User: The target is a DUF1801 domain-containing protein from a Deltaproteobacteria bacterium.

Target sequence: MPPEPVVDAWLTGLNHPQEAVIAAVRQLVLTADPRVSEGLKWNAGSFRHRDWFATFRVVGPKGPGPVQLVIHRGAKPQPDAPRPDDPAGLLRWQAPDRALITFADLAAVEAHATPLQDLVRAWLDGMPRPL

Starting nanobody, numbered sequentially along the chain: QVKLEESGGGLVQAGGSLRLSCAASERISSRLFTAWFRQAPGAEREFVAVINWSGDQIYYADSVKGRFTISRDNAKVTVYLQMNNLKREDTAVYFCAVAFADSGPVLESDVFYWGQGTQVTVSS

Backbone model:
Amino acid sequence: MPPEPVVDAWLTGLNHPQEAVIAAVRQLVLTADPRVSEGLKWNAGSFRHRDWFATFRVVGPKGPGPVQLVIHRGAKPQPDAPRPDDPAGLLRWQAPDRALITFADLAAVEAHATPLQDLVRAWLDGMPRPL
Amino acid sequence: QVKLEESGGGLVQAGGSLRLSCAASERISSRLFTAWFRQAPGAEREFVAVINWSGDQIYYADSVKGRFTISRDNAKVTVYLQMNNLKREDTAVYFCAVAFADSGPVLESDVFYWGQGTQVTVSS
């Protein structure tokens, strides 16, 4: 639950023009549920419960890009993983177990704060429990 | 615009080895990934392997794991694919790509730049 210093350093080191948008999304995901922790994975700030389930995508080929969050179920394909309800239409599905959310600005983050946190909790409920 | 040039393809006997190279025309952002894909005749293009800038985050498709090794030389702006114990089903055009990698496997929709491809043919 507490912010990780290594993720703070990653965010600051990006010098991203929309750093405030990234920080707002990070805070919403971290506070969505006590099961969420954060770290660095795949060269970016990422979120974990048992396995990694979300990764920031904020850098494109020419430097800083749109603020996006990739929602996934780790590296091993899970084609039968449950898909949560998405009444706000946040998800753009790329594979059966992987979707993309785009945040245009702080107003968009604020407008979708509750649906984002609901989606995170539903996504976590679909993660496998350890035996 | 980044240009990617694959080389090192050719004809090789089953059980043999090849090393593919992917040279980039300019440095790639250290926050992006380089991947190999392949396309066998009559098949869809499939993911093979991916590597980050520092070389410490790597992922392989199950079909090549243990036989293929992806590596890089940043001074030469080049990524390699060492292919050992080649099988007939490895016959394909191999493509270098620059992409996002957010969960390990790379989707074609994650790719920014493609190379032109290099043919690998594995004979009996």

All structures and binding effects here are model predictions, so experiments might show something different.

The first candidate changes the binder's CDR3 residue Ser103 to Asp. The serine rests against target His72 and makes a backbone hydrogen bond with Ala75. What happens?

Reply: Predicted binding is greatly reduced. Asp103 contacts target Lys41, Trp42 and Ala75, hydrogen bonding to Trp42, but the backbone bond goes, as do several binder contacts with target Asn43. The new carboxylate also lies near target Asp51, so charge repulsion is a likely cause.

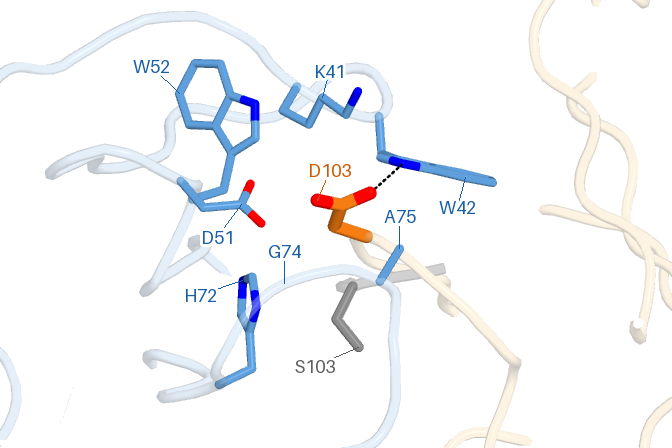
Ser103 to Asp near target Lys41, Trp42, Asp51, His72 and Ala75, with the old side chain gray, the new one orange and target residues blue. Dashes in these pictures mark polar contacts in a single prediction; the text counts only contacts that most of the models share.

User: What about Ser103 to Gly, removing that side chain altogether?

Reply: It scores level with the starting design, which stays the current lead. Gly103 only grazes target Lys41, Trp42 and Ala75, while binder Val50 and Tyr59 gain contact with Trp42. The same Asn43 contacts disappear, suggesting that aspartate's problem is its charge or size.

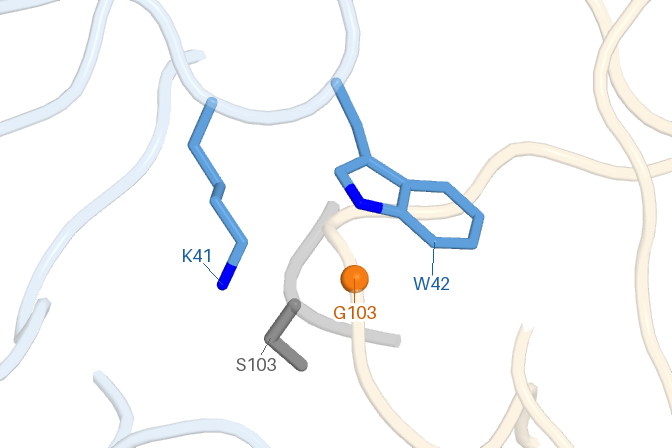
Ser103 to Gly near target Lys41 and Trp42, with the old binder overlaid on the new pose.

User: Binder Asp102, also in CDR3, forms salt bridges with target Arg57 and Arg98, touches Thr55 and Val70, and hydrogen bonds through its backbone to Thr55 and His72. How does Asp102 to Tyr fare?

Reply: The modelled interface deteriorates sharply. Tyrosine lies against target Trp42, Thr55, Val70 and Arg98 and hydrogen bonds to Arg98, but the salt bridges are gone. A neutral ring probably cannot replace a carboxylate between arginines.

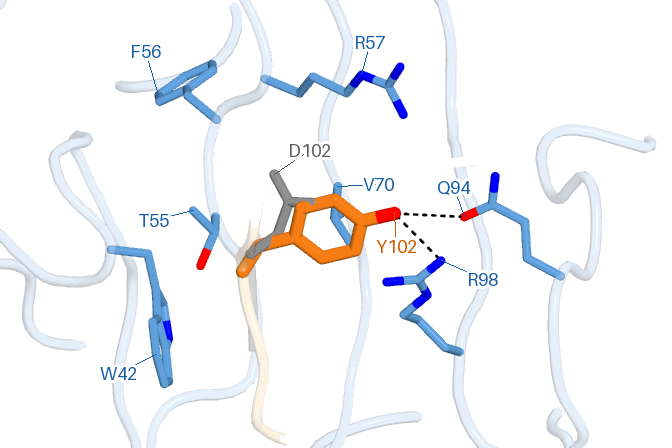
Asp102 to Tyr among target Trp42, Thr55, Arg57, Val70 and Arg98.

User: In the binder's CDR2, Ile58 just brushes target Trp42. What does Ile58 to Tyr do?

Reply: Predicted binding is improved, and this candidate becomes the current lead. Tyr58 also hardly reaches Trp42, and neighbouring Gln57 loses its hydrogen bond to target Asn43, so the contacts do not explain the gain.

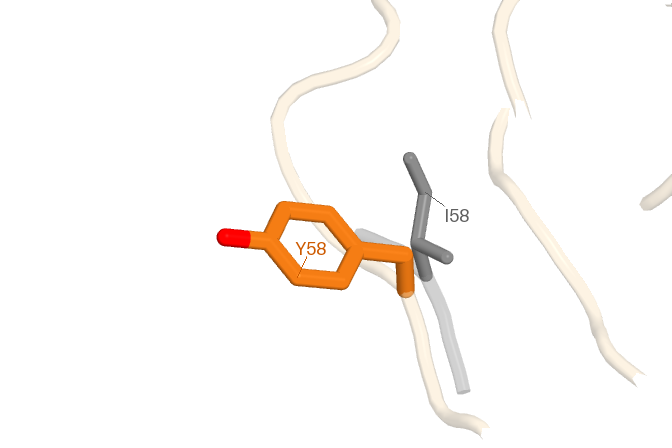
Ile58 to Tyr, with no target residue close enough to be drawn.

User: Back at the binder's salt-bridging aspartate, what about Asp102 to Gln?

Reply: This scores below the current lead. Glutamine keeps the backbone bonds and the packing against target Thr55 and Val70, but offers a hydrogen bond to Arg98 in place of the salt bridges. With so much else preserved, the missing charge is the likely cost.

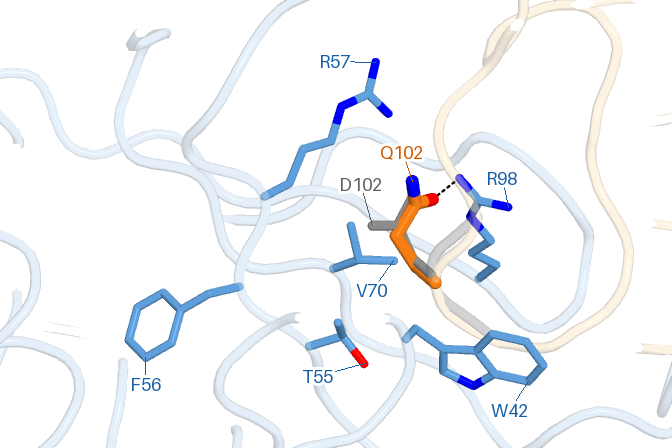
Asp102 to Gln beside target Thr55, Arg57, Val70 and Arg98.

User: And Asp102 to Tyr, this time with Tyr58 present?

Reply: Predicted binding is reduced relative to the current lead. The ring contacts target Thr55, Val70, His72 and Arg98 and hydrogen bonds to Arg98, but the salt bridges and this residue's backbone bonds are lost. Extra packing on target Trp42 elsewhere apparently fails to compensate.

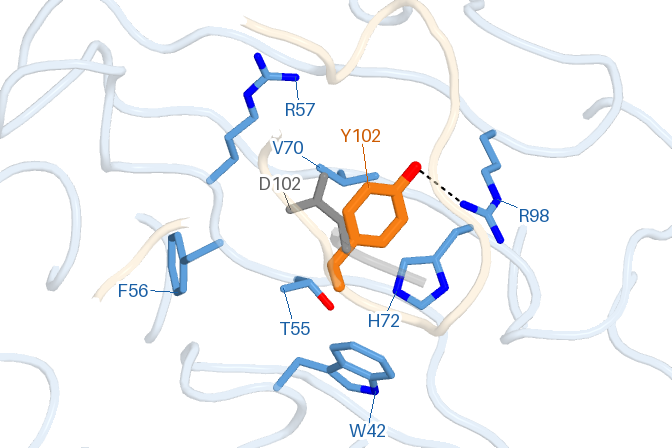
Asp102 to Tyr in the Tyr58 background, near target Thr55, Arg57, Val70, His72 and Arg98.

User: How does Asp102 to Phe do against the same target arginines?

Reply: It scores far below the current lead. Phenylalanine touches target Trp42, Thr55, Val70, His72 and Arg98, but its side chain offers neither charge nor hydrogen bonding. Binder Tyr59 also loses its hold on target Ala75. Hydrophobic bulk seems a poor match for this positively charged patch.

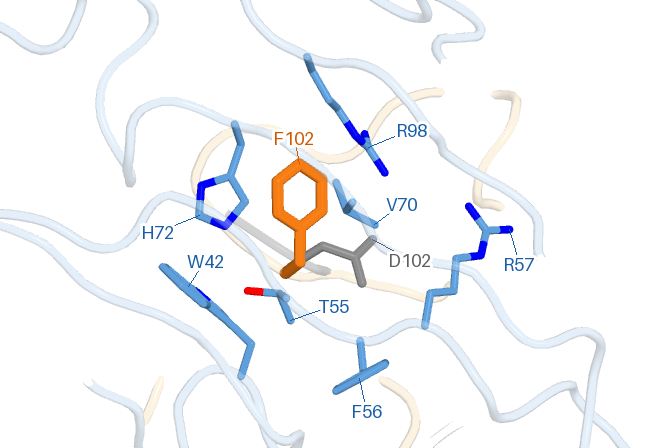
Asp102 to Phe among target Trp42, Thr55, Arg57, Val70, His72 and Arg98.

User: Binder Asn52, in CDR2, hydrogen bonds to Asn43 in a target loop. What comes of Asn52 to Asp?

Reply: The modelled interface improves, making this the current lead, with Tyr58 and Asp52 both carried forward. Aspartate keeps the bond to Asn43 and adds no new contact. A similarly sized carboxylate may accept that hydrogen bond more strongly, though the contacts alone cannot show this.

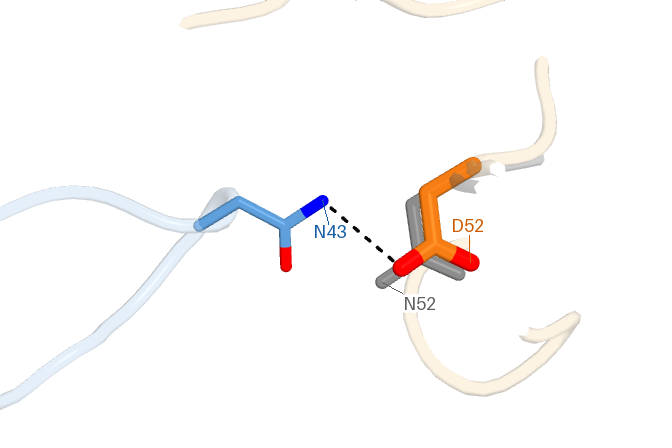
Asn52 to Asp beside target Asn43.

User: Next is Tyr59 to Glu in the binder's CDR2. The tyrosine lies against target Ala75 and hydrogen bonds to its backbone.

Reply: Predicted binding is reduced. Glutamate touches target Trp42 and Ala75 but misses the backbone bond. Tyrosine probably suits this spot because its rigid ring supplies packing while positioning a hydroxyl that can donate a hydrogen bond.

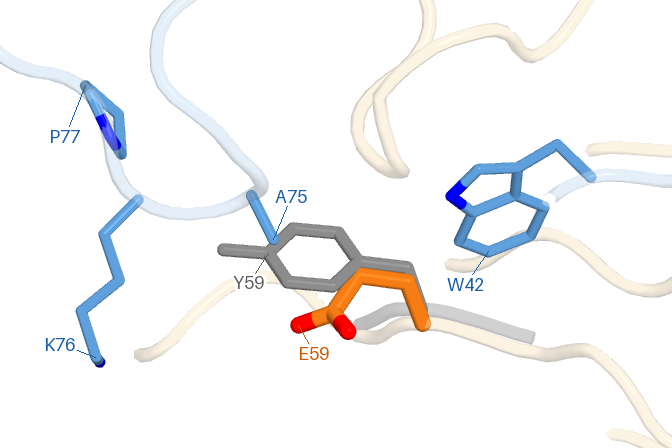
Tyr59 to Glu near target Trp42, Ala75, Lys76 and Pro77.

User: In CDR1, binder Arg31 leans on target Leu14, in a helix, and Val59, in a loop. Does Arg31 to Lys change anything?

Reply: Predicted binding is essentially unchanged, so Arg31 stays. Lysine keeps the Val59 contact and gives up Leu14, which suggests that touching the helix adds little.

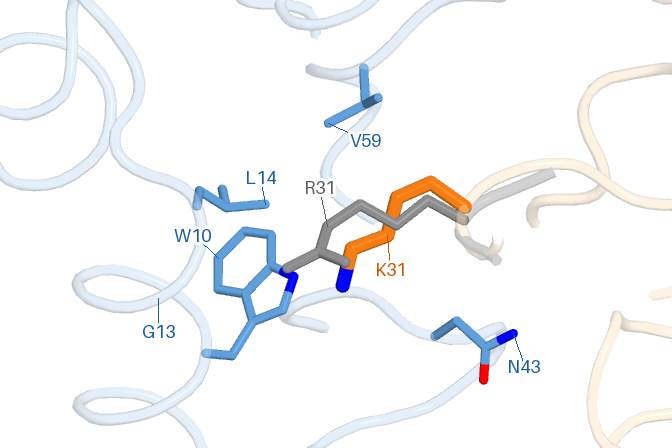
Arg31 to Lys near target Leu14 and Val59.

User: Binder Phe112, in CDR3, sits against target Pro61. What is the result of Phe112 to Gly?

Reply: The candidate scores far below the current lead. The model cannot place the binder reliably, so there are no trustworthy new contacts to describe. Aromatic rings pack well against proline, and this one may also support the shape of CDR3; glycine would do neither.

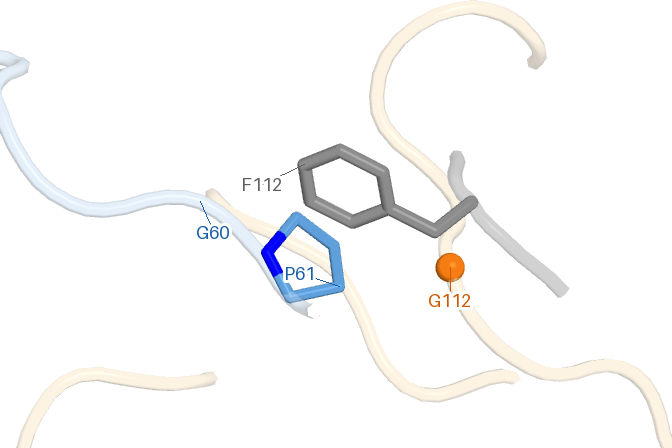
Phe112 to Gly near target Gly60 and Pro61.

User: What about Tyr58 to Arg, where the binder's tyrosine only skims target Trp42?

Reply: The modelled interface deteriorates. Arginine finds no consistent partner on the target, and binder Asp52 loses its hydrogen bond to Asn43. Since none of the residues tried at 58 touches the target much, the position may act indirectly, through the shape of CDR2.

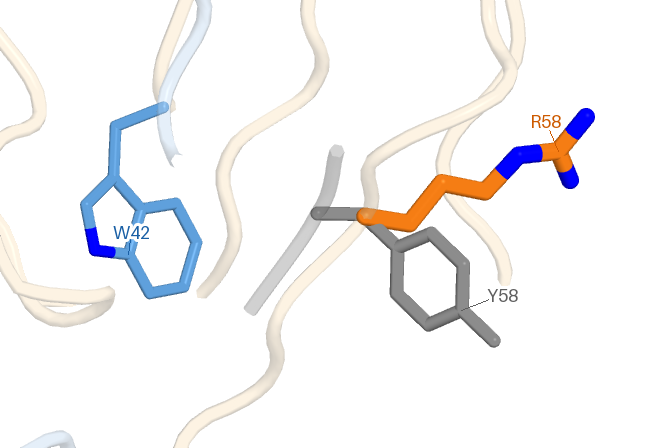
Tyr58 to Arg, shown with target Trp42.

User: Binder Ala101, in CDR3, also makes only glancing contact with target Trp42. How does Ala101 to Met turn out?

Reply: Predicted binding is much reduced. Methionine does settle against Trp42, but binder Gln57 loses its packing there, Asp52 loses its bond to target Asn43, and Phe100 leaves target Gly60. The longer side chain appears to crowd out existing interactions.

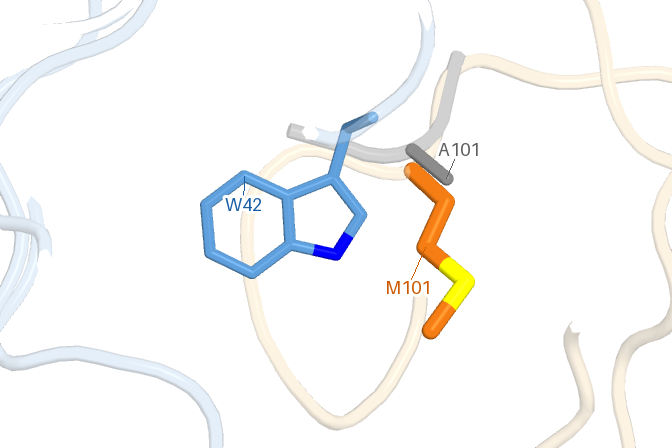
Ala101 to Met beside target Trp42.

User: The binder's Gln57, in CDR2, lies against target Trp42 and hydrogen bonds to its backbone. What happens with Gln57 to Asn?

Reply: It scores about the same as the current lead and is not kept. The shorter amide preserves these interactions and adds a hydrogen bond to target Asn43, without a clear benefit. Either amide seems adequate.

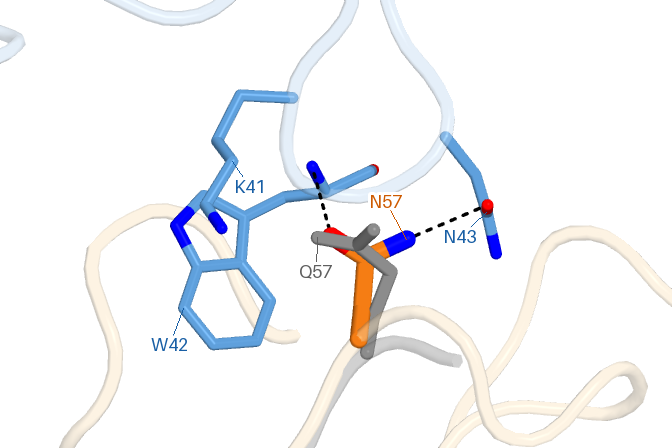
Gln57 to Asn near target Lys41, Trp42 and Asn43.

User: Binder Tyr113, in CDR3, rests on target Pro61. What about Tyr113 to Ser?

Reply: Predicted binding is roughly unchanged, and the current lead stands. Serine makes no lasting target contact, so this ring appears much more dispensable than Phe112. Binder Asp102 also loses its salt bridge to target Arg98 while keeping the one to Arg57, hinting that the charged cluster tolerates a partial loss.

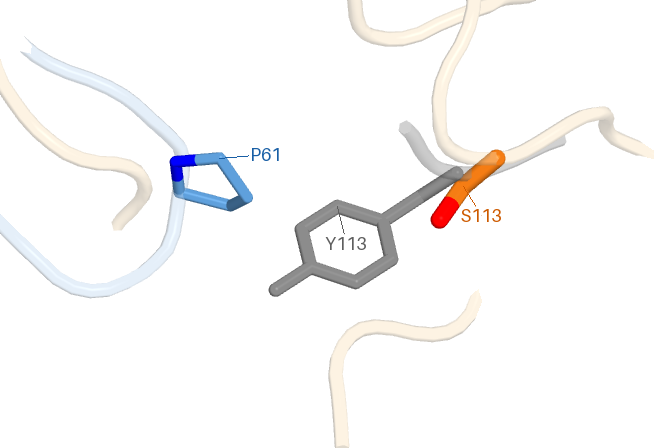
Tyr113 to Ser near target Pro61.

User: Returning to the binder residue against target Leu14 and Val59, what does Arg31 to Trp do?

Reply: The modelled interface holds about steady, so the substitution is not adopted. Tryptophan retains those contacts and reaches target Trp10 too. With arginine, lysine and tryptophan faring alike, neither positive charge nor extra packing seems decisive here.

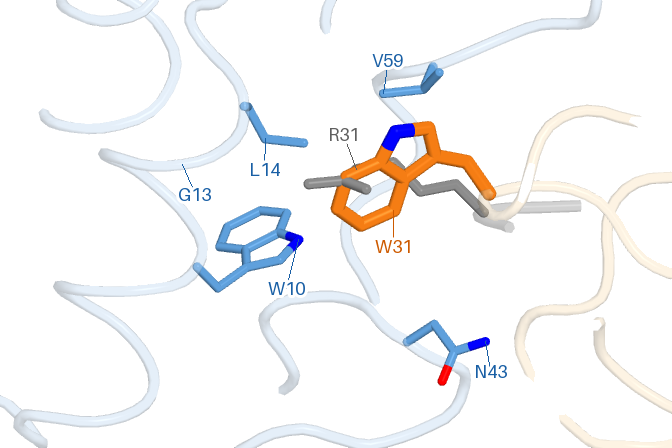
Arg31 to Trp near target Trp10, Leu14 and Val59.

User: Binder Phe100, in CDR3, lies against target Arg57 and Gly60. How does Phe100 to Trp compare?

Reply: It scores on a par with the current lead, which keeps Phe100. Tryptophan stays against Arg57 and trades the Gly60 contact for a hydrogen bond to the backbone of target Val59. Either aromatic face can probably cover the arginine.

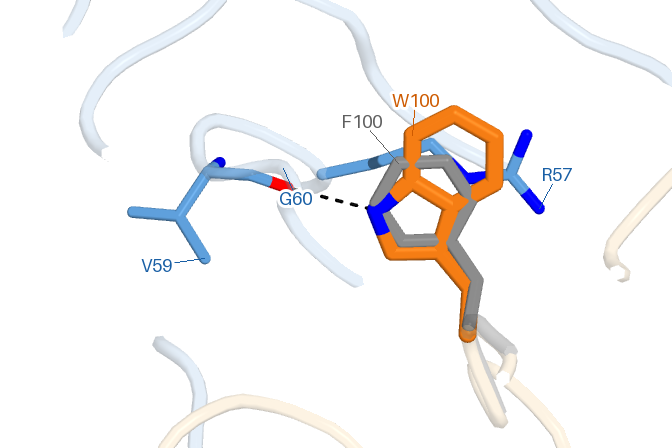
Phe100 to Trp near target Arg57, Val59 and Gly60.

User: And Phe112 to Asp, replacing the binder's ring on target Pro61 with a carboxylate?

Reply: Predicted binding is severely reduced, and no dependable binding pose emerges. Glycine and aspartate both remove the large hydrophobic ring, so its loss is the likely common cause, whether through Pro61 packing or support of CDR3.

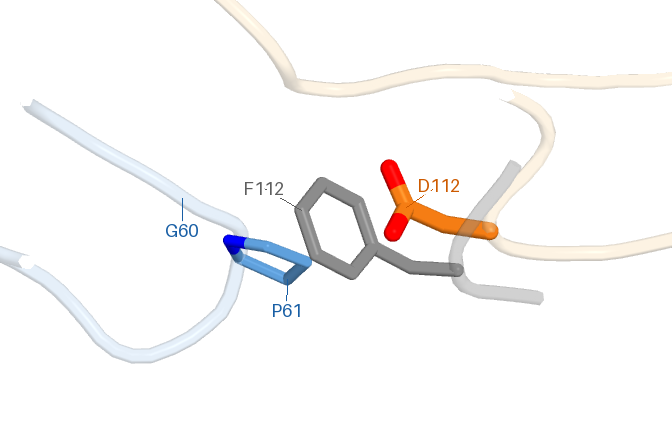
Phe112 to Asp near target Gly60 and Pro61.

User: Which design comes out best overall?

Reply: The one combining Ile58 to Tyr and Asn52 to Asp, both in CDR2. It scores above the starting nanobody, and its interface is modelled with confidence.

Final sequence: QVKLEESGGGLVQAGGSLRLSCAASERISSRLFTAWFRQAPGAEREFVAVIDWSGDQYYYADSVKGRFTISRDNAKVTVYLQMNNLKREDTAVYFCAVAFADSGPVLESDVFYWGQGTQVTVSS

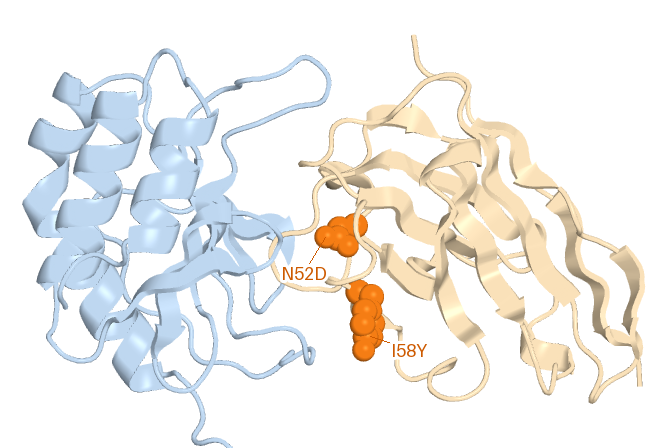
The whole final complex, with the target pale blue, the binder pale orange and the changed side chains, Asp52 and Tyr58, as orange spheres.

User: What does this target want from a binder?

Reply: The predictions favor negative charge facing Arg57 and Arg98 on the target's strands. Binder Asp102 supplies it, and every neutral replacement tried scores lower; Asp110 joins the same cluster but is untested. They also favor phenylalanine at binder position 112, against target Pro61, and tyrosine at 59, packing and hydrogen bonding at target Ala75.

Around the target's Trp42 and Asn43 loop, the preferred binder has aspartate at 52, either amide at 57 and a small residue at 101. Tyrosine is the best option tried at 58, for reasons the contacts leave open. Position 100 accepts either phenylalanine or tryptophan, and 31 and 113 tolerate the changes tried.

The predictions argue against aspartate at 103, near target Asp51, as well as methionine at 101, arginine at 58, glutamate at 59 and removal of the ring at 112. Added contacts alone bring no reliable predicted gain, especially when they displace charge pairs or hydrogen bonds already in place.